# Residue Changes in a Nanobody Against a Spore Coat Protein U Domain

The target is a spore coat protein U domain-containing protein from unclassified Endozoicomonas.

Target sequence: MQLFALEDITFNTAATGDLKGSTPSCVDSNVERYEVSLDTANEFKLAAGSAPAADGIPYTLTYSQKGLTDLVWGAWGSGHLGPGVAAGDFSIDGPIGGKTCSPALDSKITVDIKEADYTGKATGSYSDTVTVVVSSK

Starting nanobody, its residues numbered sequentially along the chain: QVQLQESGGGLVQAGGSLRLSCKASGITISRSWMTWYRQAPGKERELVALITTSGSTDTVDSVKGRFTISRDNVQNTVYLEMNNLKPEDTAVYYCNADPLSEVDEYWGQGTQVTVSS

Computed backbone of the complex, before any changes:
């Protein structure tokens, strides 16, 4: 089971209000149904260079597939699915096995950053790395 | 900018047929979830039919077997073929696009379908 079509999500530092961005994703697999887990290097916080994660900007990730209920991941205690928790019952859009992910795409991953969470943070470049795991059901 | 232009609505007698079109610009429909919705006077907007990026389709039970969604990726146009129309199908029909590489979804301005008894 393999994941494709993921793109980096970048925000403009001049933006105001809640920040949202998304990337498509595509799953090629020999089985039709799958679960997803989302985890991050900094526990759902954007971090500035070598700064400790405690100084980071918290965010959430949503995995969406048309016609299915969205699932949201965040830090432990956020009220969402915790880091690395496997969930969902998603289906492959298109052929099972040997799928080409251009143009057949399965899902959207959305980053959501609240204005209150980035307001007043030190100036700098903030980033995190997301790990997406797909597994057969 | 993204624009969706619906067309093909009108007045038709019960049992008749119409074909709605939604021409898109500023997005690629084959990389988008495309949906038809409808809204009757005094009612909430409801999903009618959808087509996925792979071309898989689904329709709401009340129109199943009567309505068919399709697309032409070359002309970047989505269609709704409506057969055996009933007075309860009277509504404004809206095209919706949800591009998978974008957060936002987009709406057309709608086209009126009126089915007389």
């Amino acid at each position: 089971m393999q994941l494709f079509a993921l793109e980096d999500i970048t925000f403009n530092t001049a933006a105001t209000g809640d920040l949202k961005g998304s990337t498509p994703s595509c799953v090629d697999s020999n089985v039709e149904r799958y679960e997803v887990s989302l985890d991050t290097a900094n526990e759902f916080k954007l971090a500035a260079g070598s700064a400790p994660a405690a100084d980071g900007i918290p965010y959430t990730l949503t995995y969406s597939q048309k016609g299915l209920t969205d699932l949201v991941w965040g830090a432990w205690g956020s009220g969402h699915l915790g880091p690395g928790v496997a969930a969902g019952d998603f289906s492959i859009d298109g052929p099972i096995g040997g799928k080409t992910c251009s143009p057949a795409l399965d899902s959207k991953i959305t980053v959501d950053i609240k204005e209150a969470d980035y307001t007043g943070k030190a100036t700098g470049s903030y980033s995190d790395t997301v790990t997406v795991v797909v597994s057969s059901k | 900018q993204v624009q969706l232009q619906e067309s093909g609505g009108g007045l038709v007698q019960a049992g008749g047929s119409l074909r709605l079109s939604c021409k898109a610009s500023g997005i690629t429909i084959s990389r988008s979830w495309m949906t038809w919705y409808r809204q009757a006077p005094g009612k909430e907007r409801e999903l009618v039919a959808l087509i996925t990026t792979s071309g898989s389709t689904d329709t709401v039970d009340s129109v199943k077997g009567r309505f068919t969604i399709s697309r032409d990726n070359v002309q970047n146009t989505v269609y709704l073929e409506m057969n055996n129309l009933k007075p309860e199908d009277t509504a404004v029909y809206y095209c919706n696009a949800d591009p998978l590489s974008e957060v936002d979804e987009y709406w057309g301005q709608g086209t009126q379908v009126t089915v007389s008894s």

Every structure and every verdict on binding below is computed by structure prediction; none has been measured.

1. The first mutant has lysine in place of Ser54, in CDR2 of the nanobody. Ser54 hydrogen-bonds to the target's Asp93 through both its backbone and its side chain, and rests against that same residue. The change is expected to enhance affinity, so Lys54 is carried forward into the baseline. In the model, Lys54 forms a salt bridge with the target's Asp106, hydrogen-bonds to Thr100 and to the backbone of Ile92, and lies against Asp93, Thr100, Ala104 and Asp106. Elsewhere, the binder's Thr35 gains a hydrogen bond to the target's Lys66, Leu50 packs against Lys66, and Leu100 reaches Pro24. A likely reason for the gain is charge: a long, positive side chain suits a patch that holds two aspartates.

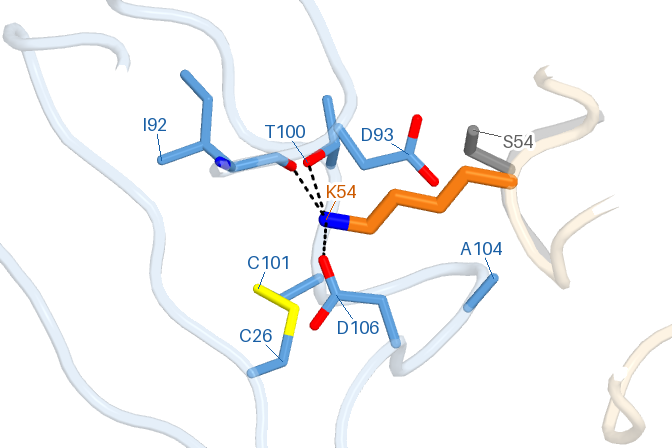
Lysine in place of Ser54, with the old side chain in gray, the new one in orange and target residues including Asp93, Thr100, Ala104 and Asp106 in blue. These views use one predicted model apiece and draw its polar contacts as dashes; the text counts only contacts that most of the models share.

2. The next mutant has glycine in place of Ser56, also in CDR2. In the baseline, Ser56 makes one contact, a hydrogen bond to the target's Asp93. The mutant scores far below the baseline in the prediction, and Ser56 stays. The model no longer settles on a placement for the nanobody, so there are no new contacts to read. Glycine has no side chain with which to keep the hydrogen bond, which probably contributes, though the loss of one bond does not obviously account for so large a drop.

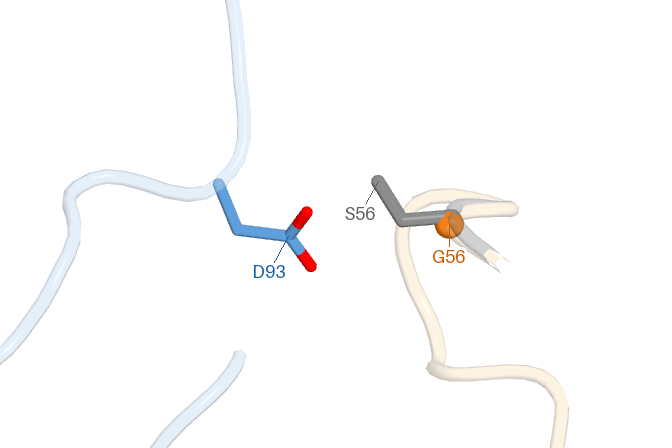
Glycine in place of Ser56, laid onto the earlier design's pose, with the target's Asp93.

3. Here the change is phenylalanine in place of Leu100, in CDR3. Leu100 packs against the target's Pro24, Leu105 and Asp106. A large predicted loss follows, and the baseline keeps its leucine. Again the modelled complex has no dependable arrangement, so the contacts of Phe100 cannot be described. Both side chains are greasy, so lost hydrophobicity is an unlikely cause; the larger aromatic ring may simply be too big for the space that leucine fills.

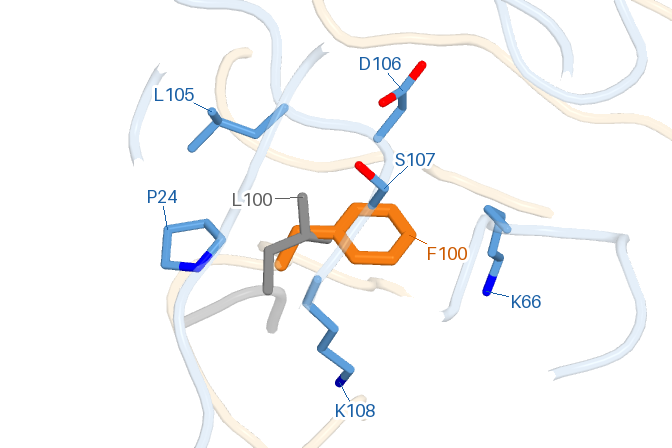
Phenylalanine in place of Leu100, with target residues including Pro24, Leu105 and Asp106.

4. This mutant carries phenylalanine in place of Trp33, in CDR1. Trp33 covers a broad stretch of the target, lying against Ser64, Gln65, Lys66, Ser107 and Lys108. The mutant ranks far worse than the baseline by prediction, so Trp33 is retained. No trustworthy pose emerges for the complex. Phenylalanine is still aromatic but smaller, which suggests that aromatic character alone is not enough and that the size of tryptophan matters.

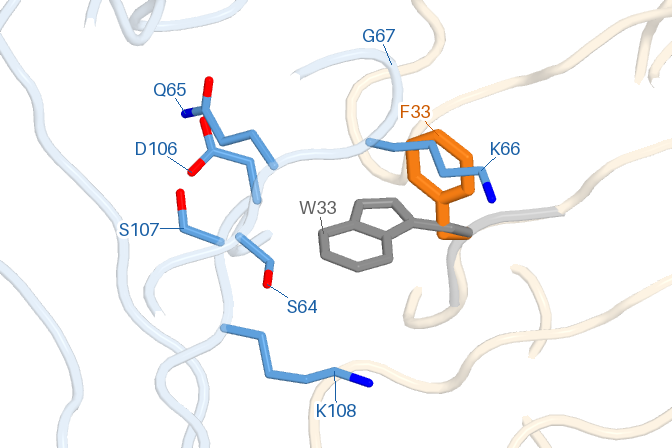
Phenylalanine in place of Trp33, laid onto the earlier design's pose, with target residues including Gln65, Lys66, Ser107 and Lys108.

5. The same position is changed again, this time to glycine in place of Trp33. The baseline is unchanged, so the tryptophan still spans Ser64, Gln65, Lys66, Ser107 and Lys108 on the target. The change is expected to reduce affinity greatly, and it is not kept. The predicted complex is once more too uncertain to yield contacts. Glycine removes the whole side chain, and with it, presumably, the surface that covered those five target residues.

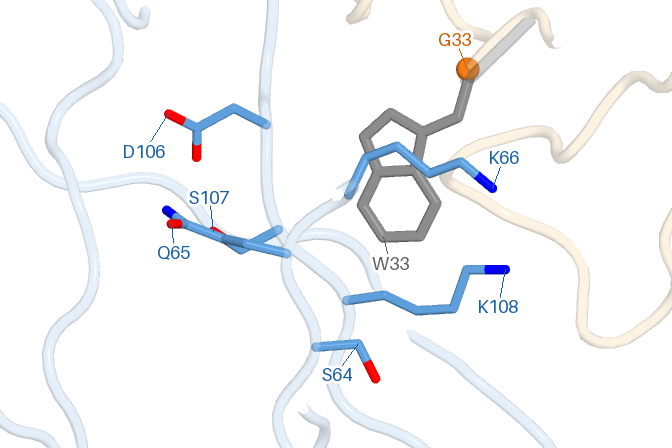
Glycine in place of Trp33, laid onto the earlier design's pose, with target residues including Gln65, Lys66, Ser107 and Lys108.

6. Now glycine takes the place of Ser30, in CDR1. Ser30 has no lasting contact with the target in the baseline. The mutant scores level with the baseline in the prediction, and the change is not carried forward. Gly30 makes no lasting contact either. The likely reading is that a small side chain with nothing to touch can be removed at little cost.

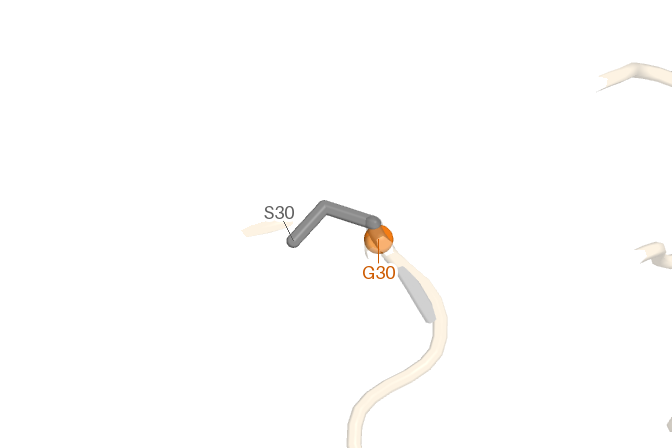
Glycine in place of Ser30, where no target residue is close enough to be drawn.

7. In this mutant, arginine stands in place of Thr52, in CDR2. Thr52 hydrogen-bonds to the target's Asp93. The predicted gain is large, and Arg52 joins Lys54 in the baseline. Arg52 hydrogen-bonds to the backbone of the target's Lys66 and packs against that residue, while the binder's Thr35 loses its own hydrogen bond to Lys66. Arginine's greater length probably lets it use a part of the target that threonine does not touch. Even so, the contacts are a modest exchange and do not fully explain the size of the gain.

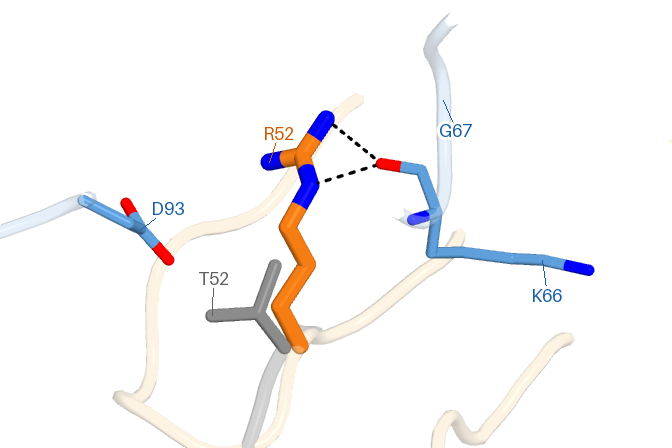
Arginine in place of Thr52, with the target's Lys66, Gly67 and Asp93.

8. Threonine in place of Ser56 is the next change. Ser56 still has its hydrogen bond to the target's Asp93. The mutant ranks far below the baseline in the prediction, so the serine remains. Yet Thr56 keeps the side-chain bond to Asp93 and adds one from its backbone. The differences lie around it: Arg52 leaves Lys66 and hydrogen-bonds to the target's Ser91 instead, Lys54 loses its bond to the backbone of Ile92, and Trp33 now touches Asp106. Threonine is slightly bulkier than serine, and that extra size may disturb its neighbors, but this is a tentative reading.

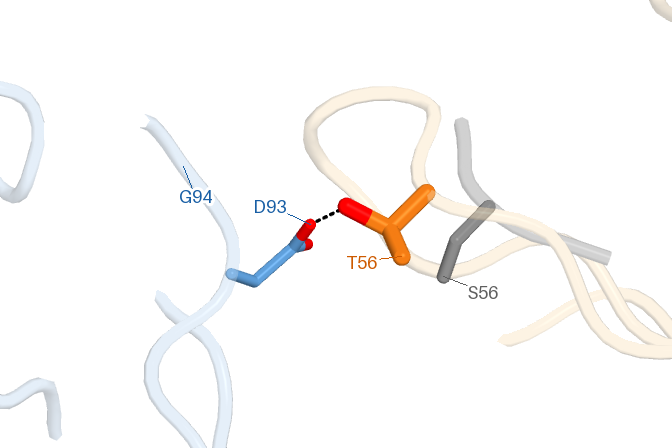
Threonine in place of Ser56, with the target's Asp93 and Gly94.

9. Proline in place of Val103, in CDR3, comes next. Val103 packs against the target's Lys20, Gly21 and Ser22. This mutant is expected to enhance affinity, and Pro103 is carried forward with Arg52 and Lys54. Pro103 still lies against Lys20 and Gly21 but no longer against Ser22. Leu100 gains contact with the target's Ser107, and Ser101 with Pro24; against that, Arg52 no longer packs on Lys66, and Glu102 loses a backbone hydrogen bond to Ser22. Gains and losses roughly balance, so the contacts do not explain the improvement.

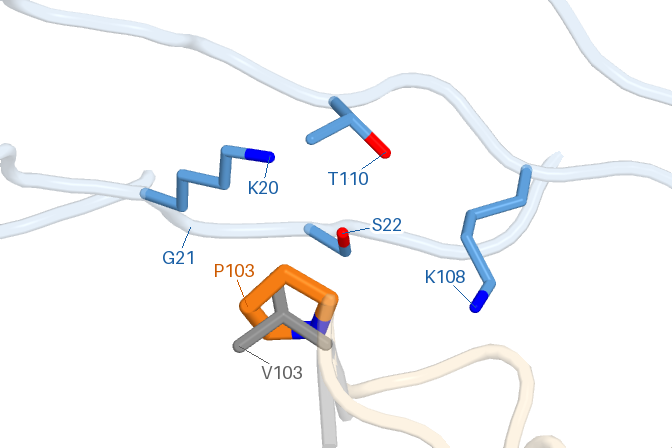
Proline in place of Val103, with target residues including Lys20, Gly21 and Ser22.

10. Glycine in place of Ser56 is tried again, now on a baseline that holds Arg52, Lys54 and Pro103. Ser56 still hydrogen-bonds to the target's Asp93. The mutant scores below the baseline in the prediction, and the serine stays. This time the complex can be read: Gly56 has no lasting contact, while Arg52 forms a salt bridge with Asp93 and gives up its hydrogen bond to the backbone of Lys66. The new salt bridge evidently does not make up the difference in the prediction, and the missing polar side chain at position 56 is a plausible part of the cause.

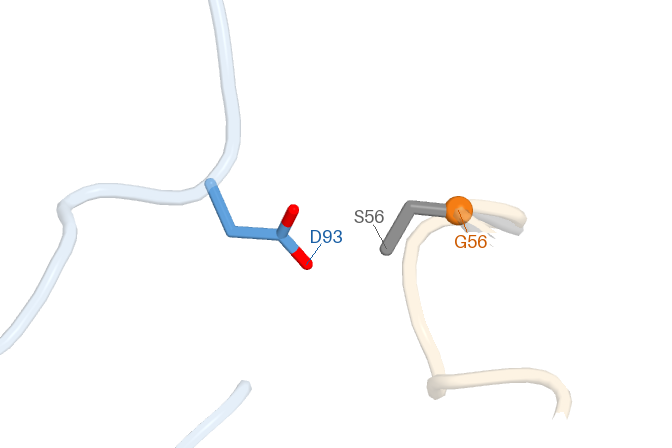
Glycine in place of Ser56 on the later baseline, with the target's Asp93.

11. This mutant has tryptophan in place of Pro99, in CDR3. Pro99 meets the target through its backbone, which hydrogen-bonds to Lys108. A large loss in affinity is predicted, and the change is dropped. Trp99 has only a slight contact with Lys108, and Ser101 no longer packs against the target's Pro24. The bulk of tryptophan probably fits poorly here, since so large a side chain finds almost nothing on the target to rest against.

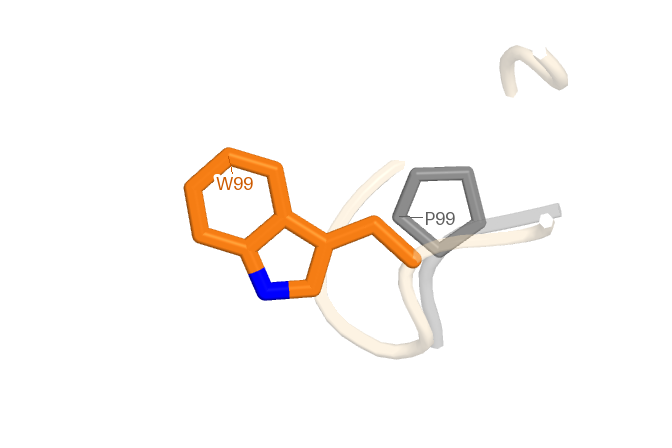
Tryptophan in place of Pro99, where no target residue is close enough to be drawn.

12. Glycine in place of Leu100 is the change here. In the current baseline, Leu100 packs against Pro24, Leu105, Asp106 and Ser107 of the target. The mutant ranks far worse by prediction, and Leu100 is kept. The model finds no reliable placement, so the new interface cannot be described. Removing the greasy side chain leaves nothing to cover those four target residues, a probable reason for the drop.

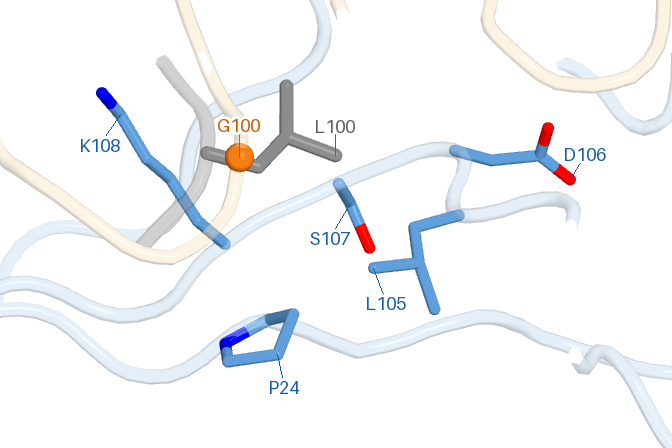
Glycine in place of Leu100, with target residues including Pro24, Leu105, Asp106 and Ser107.

13. Asparagine now replaces Lys54. The lysine holds its salt bridge with the target's Asp106, its hydrogen bonds to Thr100 and the backbone of Ile92, and its packing against Asp93, Thr100, Ala104 and Asp106. The change is expected to reduce affinity by a wide margin, so Lys54 remains. Asn54 turns to Asp93 alone, hydrogen-bonding to its side chain and backbone and packing against it. Nearby, Arg52 moves from the backbone of Lys66 to pack on Asp93, Leu100 loses Asp106 and Ser107, Trp33 gains Asp106, and the binder's Asn96 gains a hydrogen bond to Lys66. Asparagine is shorter and uncharged, so it cannot replace the salt bridge, which likely matters.

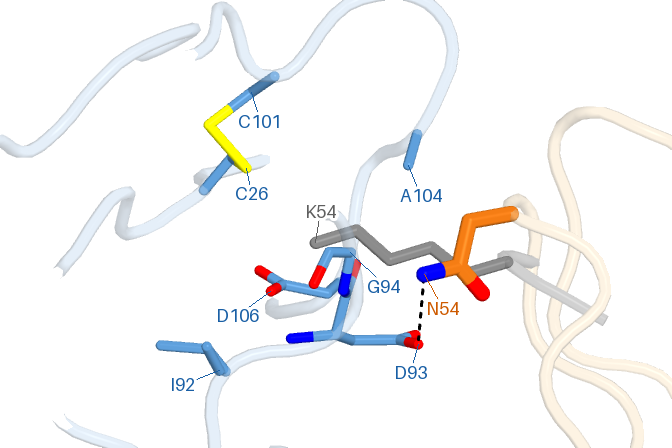
Asparagine in place of Lys54, with target residues including Ile92, Asp93, Ala104 and Asp106.

14. Serine in place of Lys54 restores the residue of the starting design, but beside Arg52 and Pro103. The lysine's contacts are those just described. The mutant scores below the baseline in the prediction, and the lysine is kept. Ser54 hydrogen-bonds to Asp93 through backbone and side chain and packs against the target's Ala104. Arg52 now packs on Asp93 but loses the backbone of Lys66; Trp33 loses Ser64 and Leu100 loses Asp106. Thr53 gains a bond to the backbone of the target's own Pro103, and Asn96 one to Lys66. As a small neutral residue, serine gives up the charge pairing with Asp106, the likeliest reason for the loss.

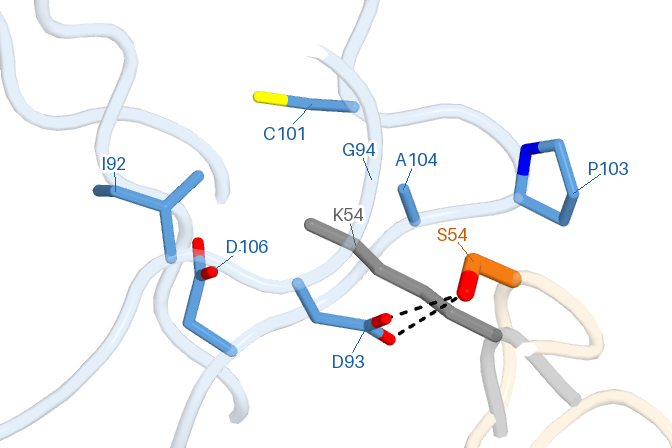
Serine in place of Lys54, with target residues including Asp93, Ala104 and Asp106.

15. The change now is serine in place of Thr53, in CDR2. The side chain of Thr53 hydrogen-bonds to the backbone of the target's Leu105. A predicted loss results, and Thr53 stays. Ser53 makes the very same hydrogen bond, so the direct contact does not explain the result. Around it, Lys54 packs against Leu105 but loses its bond to the backbone of Ile92, Leu100 loses Ser107, and Ser101 loses Pro24. Serine is only slightly smaller than threonine; whether that difference causes these shifts is uncertain.

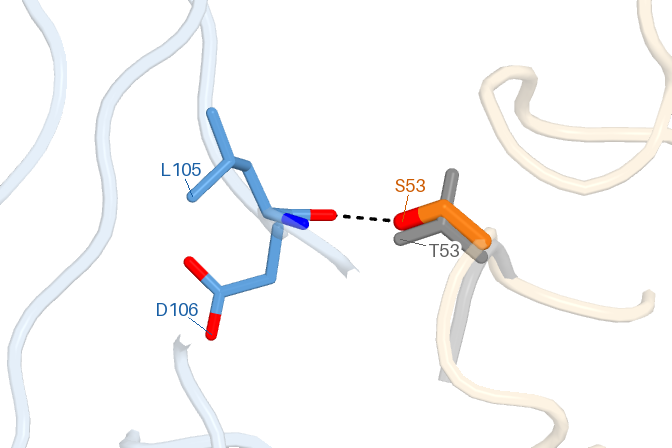
Serine in place of Thr53, with the target's Leu105 and Asp106.

16. Threonine in place of Lys54 puts another short, polar side chain at this position. The baseline lysine still pairs with Asp106 and touches Ile92, Asp93, Thr100 and Ala104. The mutant ranks worse than the baseline in the prediction and is not adopted. Thr54 hydrogen-bonds to Asp93 and packs against it, but has no contact with Asp106. Arg52 gains packing on Lys66, while Ser101 loses Pro24. The lost positive charge is again the probable cause.

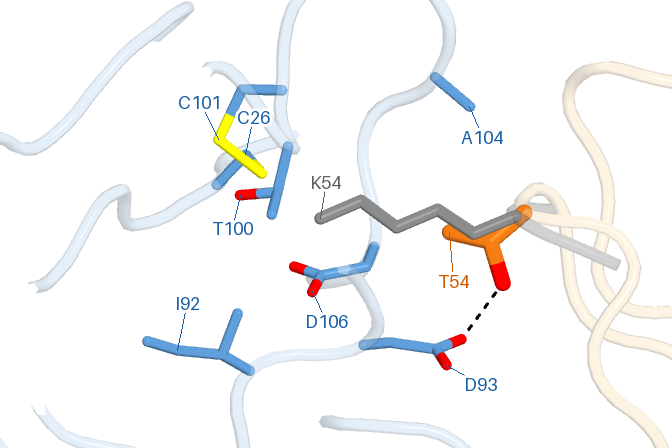
Threonine in place of Lys54, with target residues including Asp93, Thr100, Ala104 and Asp106.

17. Isoleucine in place of Trp33 tests a greasy side chain without an aromatic ring. Trp33 continues to cover Ser64, Gln65, Lys66, Ser107 and Lys108. The computed score falls far below the baseline, and the tryptophan is retained. The complex has no settled pose from which to read contacts. Isoleucine is hydrophobic but much smaller than tryptophan, so it probably cannot cover the same area.

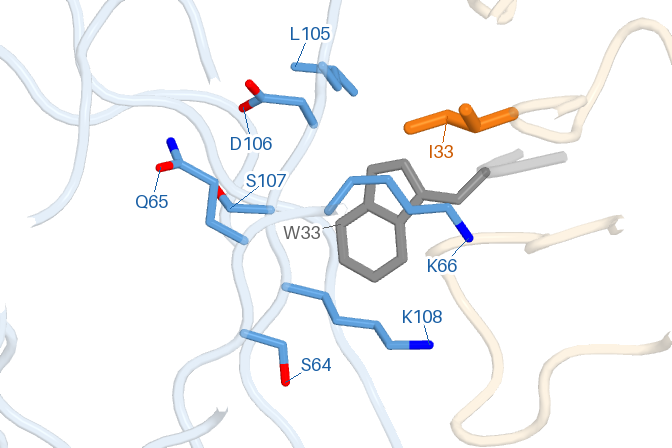
Isoleucine in place of Trp33, with target residues including Gln65, Lys66, Ser107 and Lys108.

18. The last mutant has glutamine in place of Arg52, whose side chain hydrogen-bonds to the backbone of the target's Lys66. The change is expected to reduce affinity, and Arg52 stays. Gln52 makes the same hydrogen bond, while Leu100 loses its contact with Ser107. Since that bond persists, arginine's value may lie partly in its greater length or positive charge, though no listed contact shows this directly.

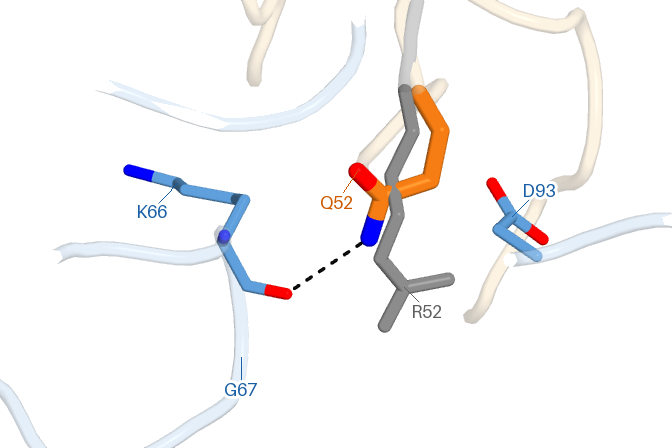
Glutamine in place of Arg52, with the target's Lys66, Gly67 and Asp93.

The best design overall is therefore the baseline with Arg52, Lys54 and Pro103, predicted to bind far better than the starting nanobody.

Final nanobody: QVQLQESGGGLVQAGGSLRLSCKASGITISRSWMTWYRQAPGKERELVALIRTKGSTDTVDSVKGRFTISRDNVQNTVYLEMNNLKPEDTAVYYCNADPLSEPDEYWGQGTQVTVSS

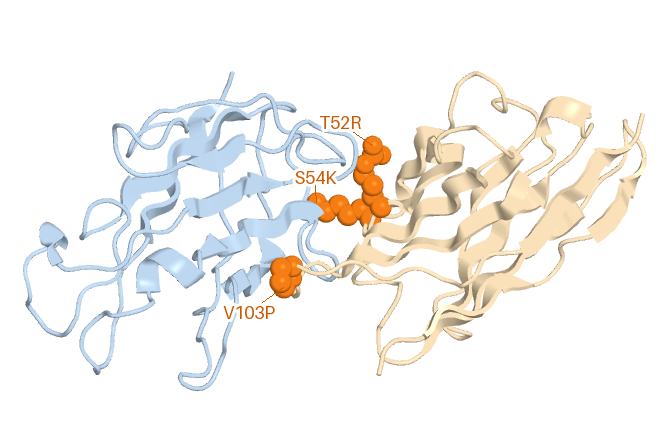
The whole final complex, with the target in pale blue, the nanobody in pale orange and the side chains that differ from the start shown as orange spheres.

What does this target want from a binder? The predictions favor a large aromatic anchor at position 33, where tryptophan covers the target from Ser64 to Lys66 and at Ser107 and Lys108. Phenylalanine, isoleucine and glycine all fall far short there. At position 54 they favor a long, positive side chain that can pair with Asp106; serine, threonine and asparagine all reach Asp93 but rank lower. Position 52 also favors arginine, over both threonine and glutamine, although the contacts only partly show why.

Position 100 calls for a greasy side chain of medium size against Pro24 and Leu105: phenylalanine seems too large and glycine too small. Position 56 is narrow in its demands, with serine preferred to glycine on two baselines and to threonine on one. Threonine is preferred to serine at position 53, and proline to valine at position 103, but each rests on a single comparison that the contacts do not explain. Pro99 is best not exchanged for something as bulky as tryptophan. Position 30 appears tolerant, at least of glycine. Asp98, which forms a salt bridge with the target's Lys108 in the final model, is never varied, so its importance remains open.

The things to avoid, then, are shrinking the tryptophan, removing the positive charge at position 54, and assuming that a hydrogen bond preserved in the model means affinity is preserved: at positions 52, 53 and 56, mutants that keep the bond are still predicted to bind less well.